A binder for this site has to recognize a mixed surface: the edge of a β-strand, flanked by loops and helices in which aromatic and aliphatic side chains lie among polar and charged ones. Every polar group it covers gives up water, so the chemical problem is to bury nonpolar surface while replacing the hydrogen bonds that are lost.

The target is a DUF6036 domain-containing protein from Methylobacterium, possibly a single domain of it: MPQDWHLRASPYESAGCPGVTAIVPEQNDVALAKLVAWRDKDQAWLQSGVTAGLFSLAVMRSRLDRMPASVLDEDELMRRLSSLAAACGIDAGHGHDAAPQLDP

The starting design is an 83-residue minibinder: GKTIYLGPEEYYKGEDPKEVEKLIKKAFKAIAKDIIKMAKTQPEEARQLLRQMQAAAAAYDSVIDKEIPKLFKKAKKLIKKNQ

Structure prediction before any mutation:
Amino acid sequence: MPQDWHLRASPYESAGCPGVTAIVPEQNDVALAKLVAWRDKDQAWLQSGVTAGLFSLAVMRSRLDRMPASVLDEDELMRRLSSLAAACGIDAGHGHDAAPQLDP
Amino acid sequence: GKTIYLGPEEYYKGEDPKEVEKLIKKAFKAIAKDIIKMAKTQPEEARQLLRQMQAAAAAYDSVIDKEIPKLFKKAKKLIKKNQ
């Protein structure tokens, strides 16, 4: 995930899990972790999320320069984002925001 | 209190992996049940939390059993009913 992911995360406490605070990341930051993992199932999940409006390619792109340099270089992350956009039928250089729809 | 991160696994270094997985499963189940309870009276808040939790669950798909996705499906159905 981007190094600043905590700034967007939500703390949550449930009575069903007393004494525990769950730090729930913002969904685009989770998508970026899967962009690094890049397994076939991650690619399918990313495509579904972009199509459903759960992830925004524009938001993900804007956070690439904050990814830890030790995990993957930025050029490779950009190639993966472009591949994801193409798989979703989105032009990589134009009109890349997904429609605001819920989970698939 | 204890803090758990429903994000990158590197934040769990130095902890027993089995105990961390157990706590994560418990948290996902508890939060999924809370979303179901919220669906009737707070459908927009339930929807927003469900979206975040479904994304977080993908990070733990090797740990999360099939009960949790079923709870998310139930929550989504109830949220739609009460919007």

All structures and binding effects described here are computed, and none has been measured.

The binder's first strand pairs with the target backbone at G19, T21 and I23. Its first helix lies along target Y12, S14, G16 and C17, and its second runs past target S10 and V24 toward W45 and L54. Each candidate is made from the best design so far and compared with it.

The first candidate carries A30V, in the first helix, where the alanine rests on target G16. The mutation is predicted to be unfavorable for binding. Valine reaches target C17 as well, but binder I4 loses touch with target A22. A branched side chain may be too bulky this close to the loop.

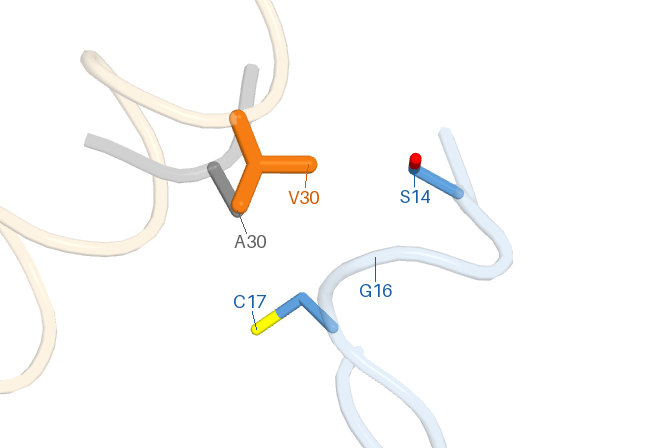
A30V beside target S14, G16 and C17, with the old side chain in gray, the new one in orange and target residues in blue. Only one of the repeated predictions is pictured each time, with dashes for its possible hydrogen bonds; a bond that most other predictions lack is treated as absent in the text.

R47Y replaces a second-helix arginine that has no lasting contact with the target. As far as predicted binding goes, it is neutral. Tyrosine finds no partner either, suggesting that this position lies outside the working interface, and the arginine stays.

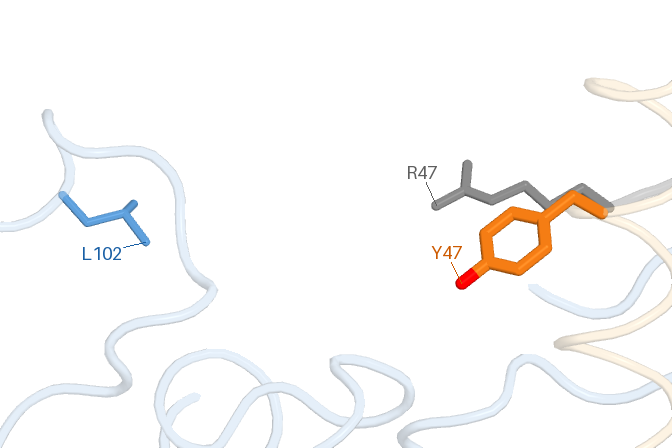
R47Y, shown with target L102.

L6D+R47G changes the same arginine and the leucine just after the binder's strand, which lies against target A22 and shares a backbone hydrogen bond with target I23. The pair disfavors binding in the model. Aspartate only grazes I23, and neighboring binder residues lose target V20, W5 and M1. A charge in this nonpolar patch probably loosens the strand, although glycine could also weaken the helix.

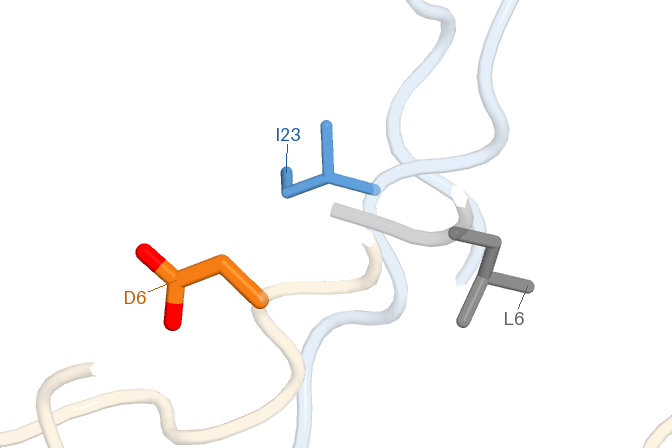
L6D near target I23, with the old binder laid onto the new pose.

A30R+R51K alters the alanine on target G16 and a second-helix arginine that hydrogen-bonds to the backbone of target G53 and leans on target L54. With these mutations, predicted binding weakens sharply. No reliable binding arrangement emerges. Crowding at position 30 would fit the valine result, but lysine also has fewer hydrogen-bond donors than arginine, and the two effects cannot be separated.

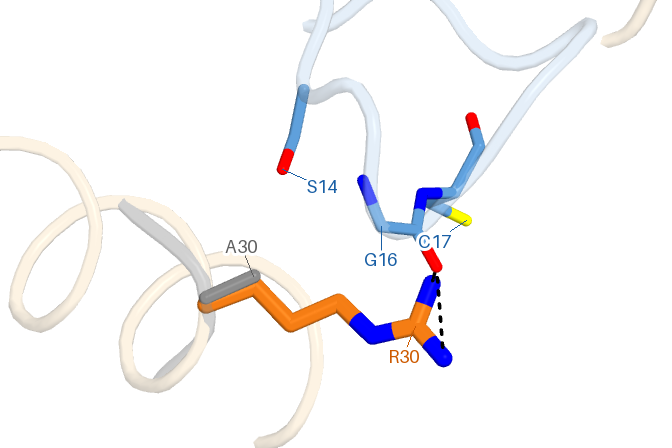
A30R with target S14, G16 and C17.

D34L removes a first-helix aspartate that hydrogen-bonds to target Y12 and S14 while lying against the tyrosine. According to the prediction, it makes the binder far worse at holding the target. The model cannot place this binder with confidence. Leucine is similar in shape but accepts no hydrogen bonds, so the two target hydroxyls would likely be covered without a partner.

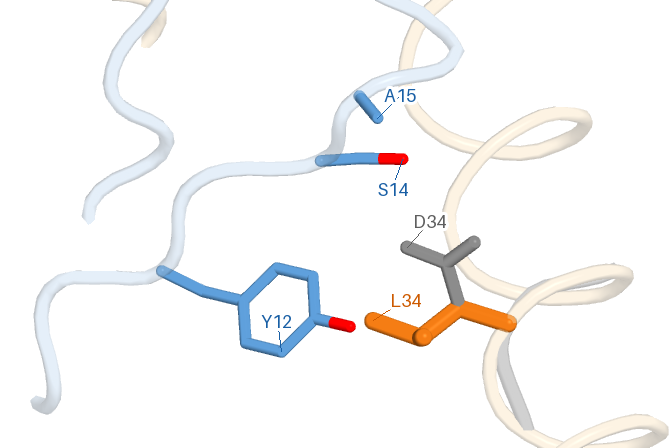
D34L by target Y12, S14 and A15, with the variant laid onto the earlier design's pose.

L50Y+Q54K changes two second-helix residues: the leucine makes no persistent contact, and the glutamine just brushes target W45. The computed outcome is no real change in binding. Neither new side chain engages the target steadily, and the starting design remains the best so far.

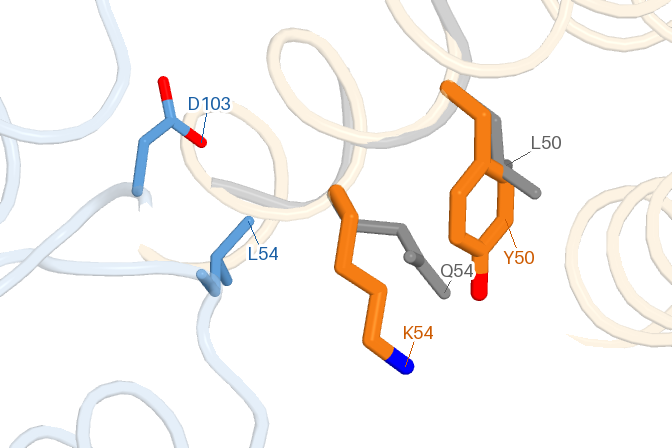
L50Y+Q54K, shown with target L54 and D103.

I35A+R47L replaces one residue in each of these helices, neither in regular contact with the target. The combination is predicted to be unfavorable for binding. The replacements make no steady contacts either, so the interface does not explain the loss. Shortening the isoleucine might disturb the binder's own core.

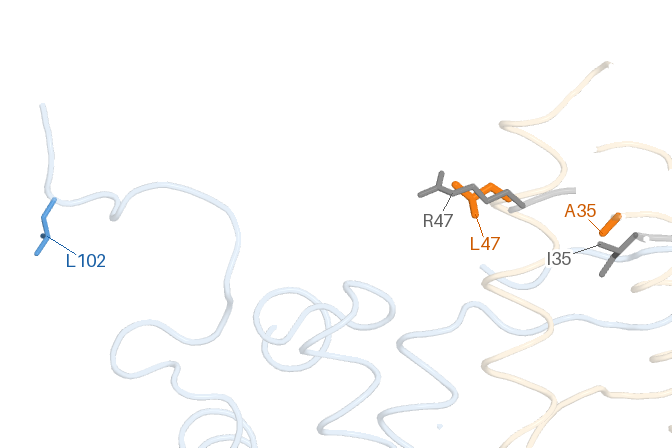
I35A+R47L, shown with target L102.

Q52R lengthens a second-helix glutamine that hydrogen-bonds to target S10. For binding to the target, it is predicted to be highly beneficial. Arginine keeps that bond, adds hydrogen bonds to the backbone of target R8 and V24, and lies along V24 and E26. Binder L23 also settles against target V20. The likely advantage is a guanidinium group with the reach and the donors to satisfy several acceptors at once. This candidate becomes the best design so far.

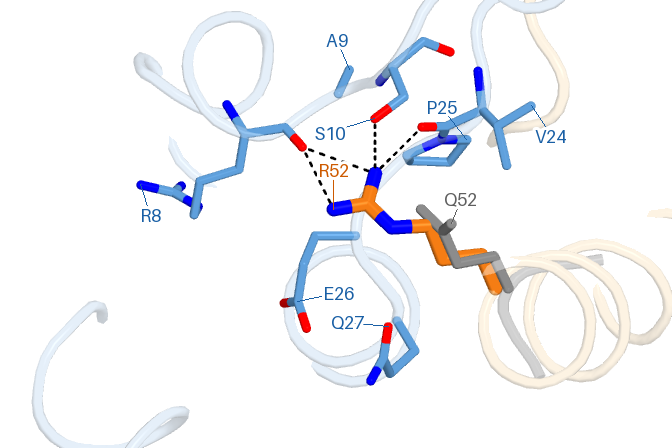
Q52R among target R8, S10, V24 and E26.

A27L+A58D replaces a first-helix alanine that scarcely reaches target C17 and a second-helix alanine that sits on target W45. Together, these mutations in the binding region favor binding in the model. Leucine covers target C17, V20 and A22, while binder I4 and L6 give up A22. Aspartate forms a salt bridge with target K34 and a hydrogen bond to W45, despite the like charge of target D42 nearby. Nonpolar filling and polar pairing could each account for the gain, and both mutations are carried forward alongside Q52R.

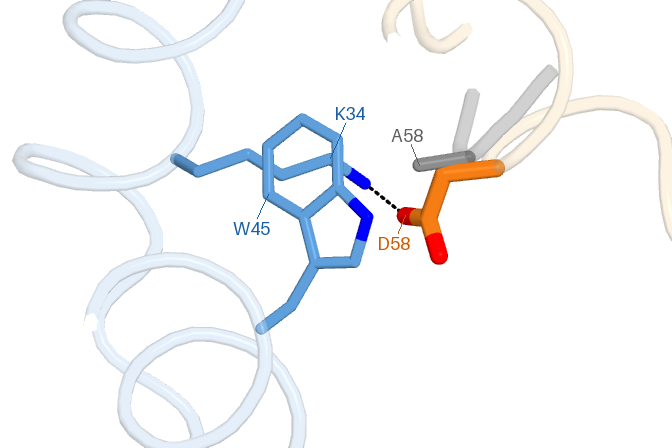
A58D with target K34 and W45.

R51F exchanges the arginine that now hydrogen-bonds to the backbone of both target G53 and L54. With R51F, predicted binding weakens greatly. The ring nestles against target W45, G49, L54 and F55, but the binder shifts, and its R52 loses the bonds to target R8 and S10. Aromatic packing apparently cannot replace hydrogen bonds that hold the helix in position.

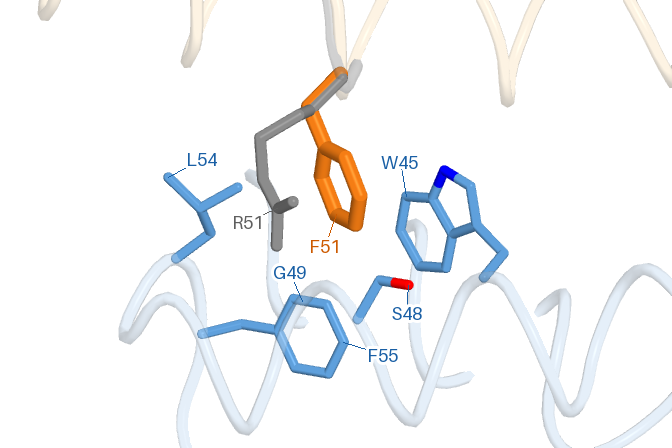
R51F among target W45, G49, L54 and F55, with the old binder laid onto the new pose.

Q48E+R51F pairs the same replacement of the backbone-binding arginine with a change at a second-helix glutamine that has no stable partner. According to the prediction, the binder becomes much worse at holding the target. Glutamate only skims target Q27, the ring occupies the same patch, and binder R52 slips off target P25 and E26. R51F alone is enough to explain a loss this large.

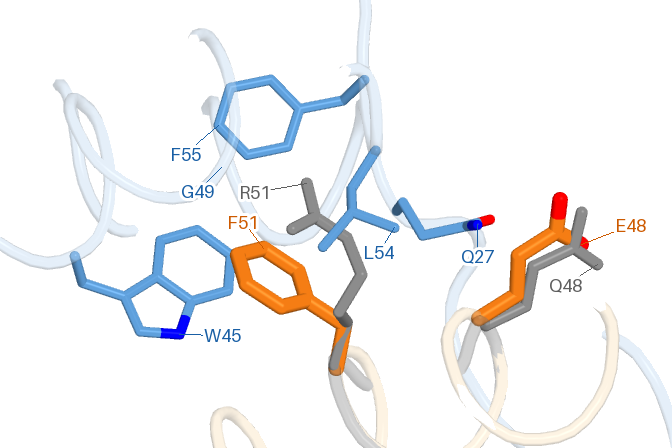
Q48E+R51F near target Q27, W45, L54 and F55, with the old binder laid onto the new pose.

T3I+G7N changes a strand threonine resting on target I23 and a loop glycine at the fringe of target P25. The predicted outcome is no appreciable change in binding. Isoleucine keeps the I23 contact, and asparagine meets target M1 as binder P8 leaves it. Contacts seem to be traded without net benefit, and neither mutation is kept.

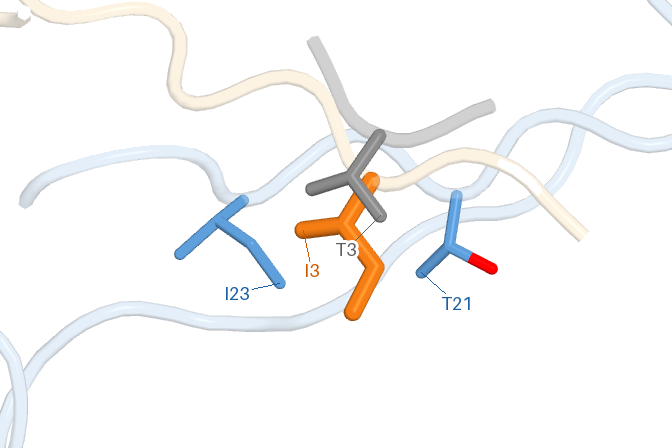
T3I beside target T21 and I23.

R51F+D61P replaces the arginine bonded to target G53 and L54, along with a second-helix aspartate that has no steady contact in the best design so far. The pair is predicted to be strongly unfavorable for binding. Phenylalanine meets target W45, G49 and L54, proline gains no partner, and binder R52 again loses target R8 and S10. Proline may strain the helix, but the result resembles that of R51F alone.

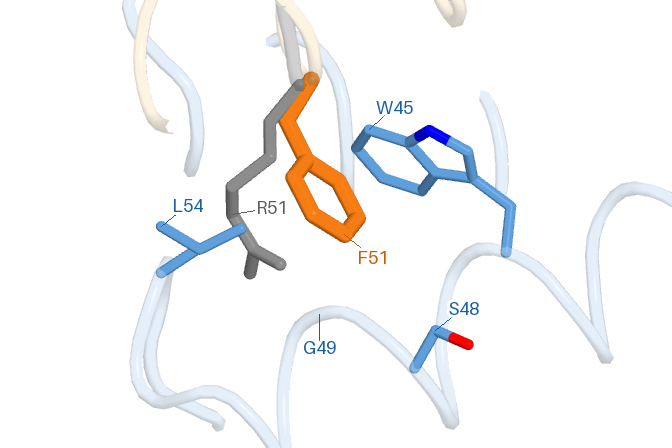
R51F near target W45, G49 and L54, with the old binder laid onto the new pose.

T3I by itself changes only the threonine that lies on target I23. As far as modelled binding goes, it is neutral. Isoleucine makes the same contact, probably because both residues are β-branched and suit a strand that pairs through its backbone. The threonine is retained.

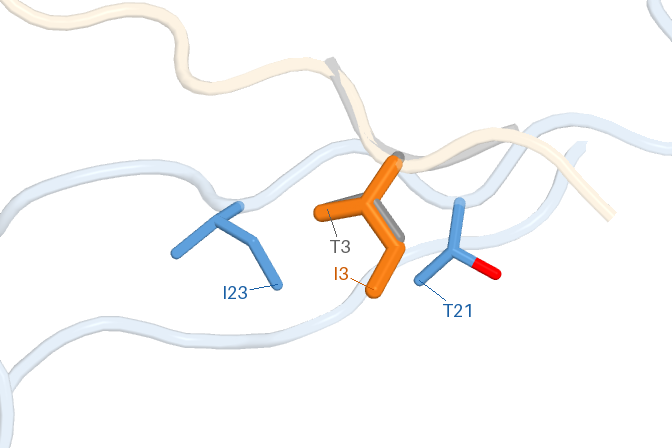
T3I alone, with target T21 and I23.

M53S shortens a second-helix methionine that presses against target V24. This mutation within the binding region is predicted to disfavor binding. Serine hardly reaches V24, and binder R51 and R52 lose their bonds to the backbone of target L54 and V24, respectively. The methionine seems both to cover nonpolar surface and to steady its polar neighbors.

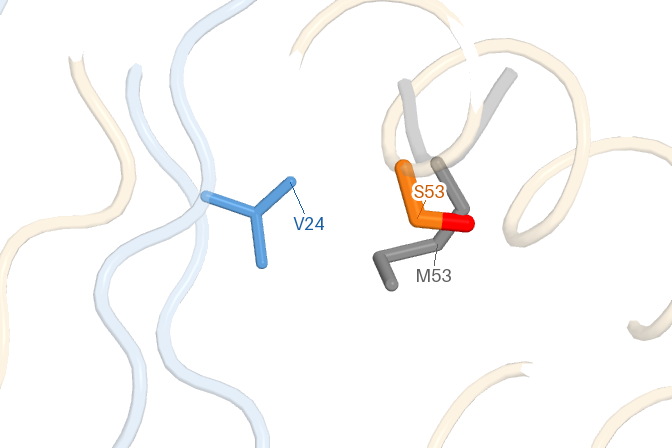
M53S next to target V24.

I31E puts a charge in place of the first-helix isoleucine that rests on target Y12. With I31E, computed binding weakens severely. Glutamate touches target Y12 and S14, but the binder moves and its L23 and L27 both lose target V20. The cost of burying a carboxylate beside binder D34 is a plausible cause.

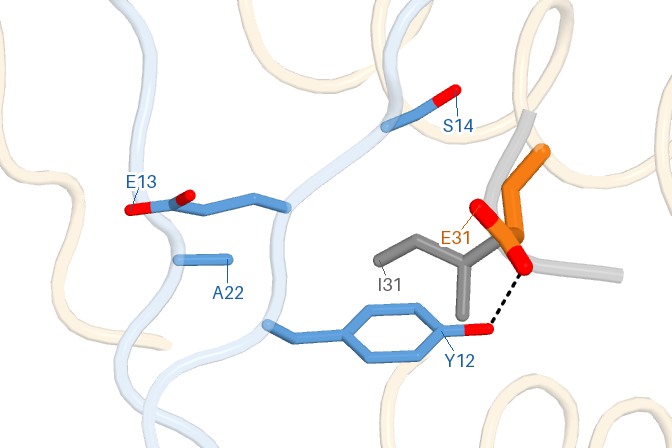
I31E with target Y12, E13, S14 and A22.

E44K+R51F reverses the charge of a second-helix glutamate with no sustained target contact and replaces the arginine bonded to target G53 and L54. According to the prediction, it leaves the binder far worse at holding the target. Lysine finds no partner, the ring returns to the patch around target W45, and binder R52 loses its bond to target R8. The missing arginine is again the likely cause.

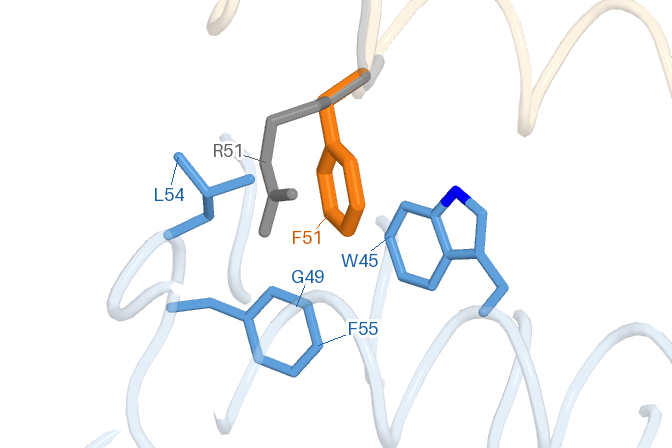
R51F against target W45, G49, L54 and F55, with the old binder laid onto the new pose.

The best design overall carries A27L+Q52R+A58D. It has a confidently modelled interface and is predicted to bind far better than the starting design.

Its sequence is: GKTIYLGPEEYYKGEDPKEVEKLIKKLFKAIAKDIIKMAKTQPEEARQLLRRMQAAADAYDSVIDKEIPKLFKKAKKLIKKNQ

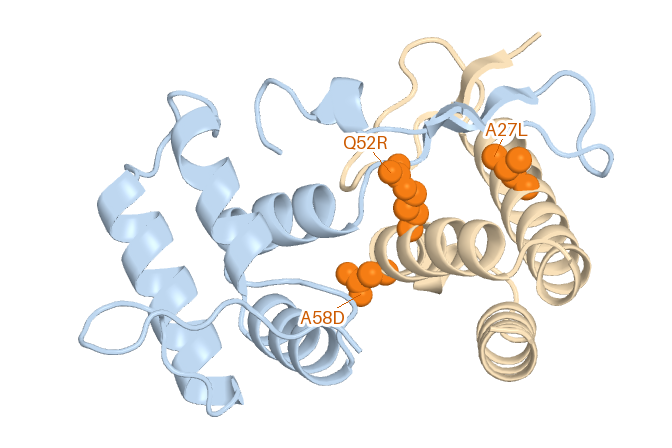
The final complex, with the target in pale blue, the binder in pale orange and the side chains that differ from the start as orange spheres.

The predictions favor a binder that pairs its strand with target G19, T21 and I23 and anchors its helices with well-placed hydrogen bonds: binder D34 to target Y12 and S14, binder R51 to the backbone of target G53 and L54, and binder R52 to target S10 and the backbone of target R8 and V24. Around these anchors they favor nonpolar side chains at binder positions 31 and 53, probably also at 6, and a small one at 30. Leucine at 27 and aspartate at 58 are favored as a pair, while the substitutions tried at 3, 50 and 54 make little predicted difference. What the predictions disfavor is charge in the nonpolar patches, bulk against target G16, and trading a hydrogen-bonding anchor for a hydrophobic residue, even one that touches more of the target.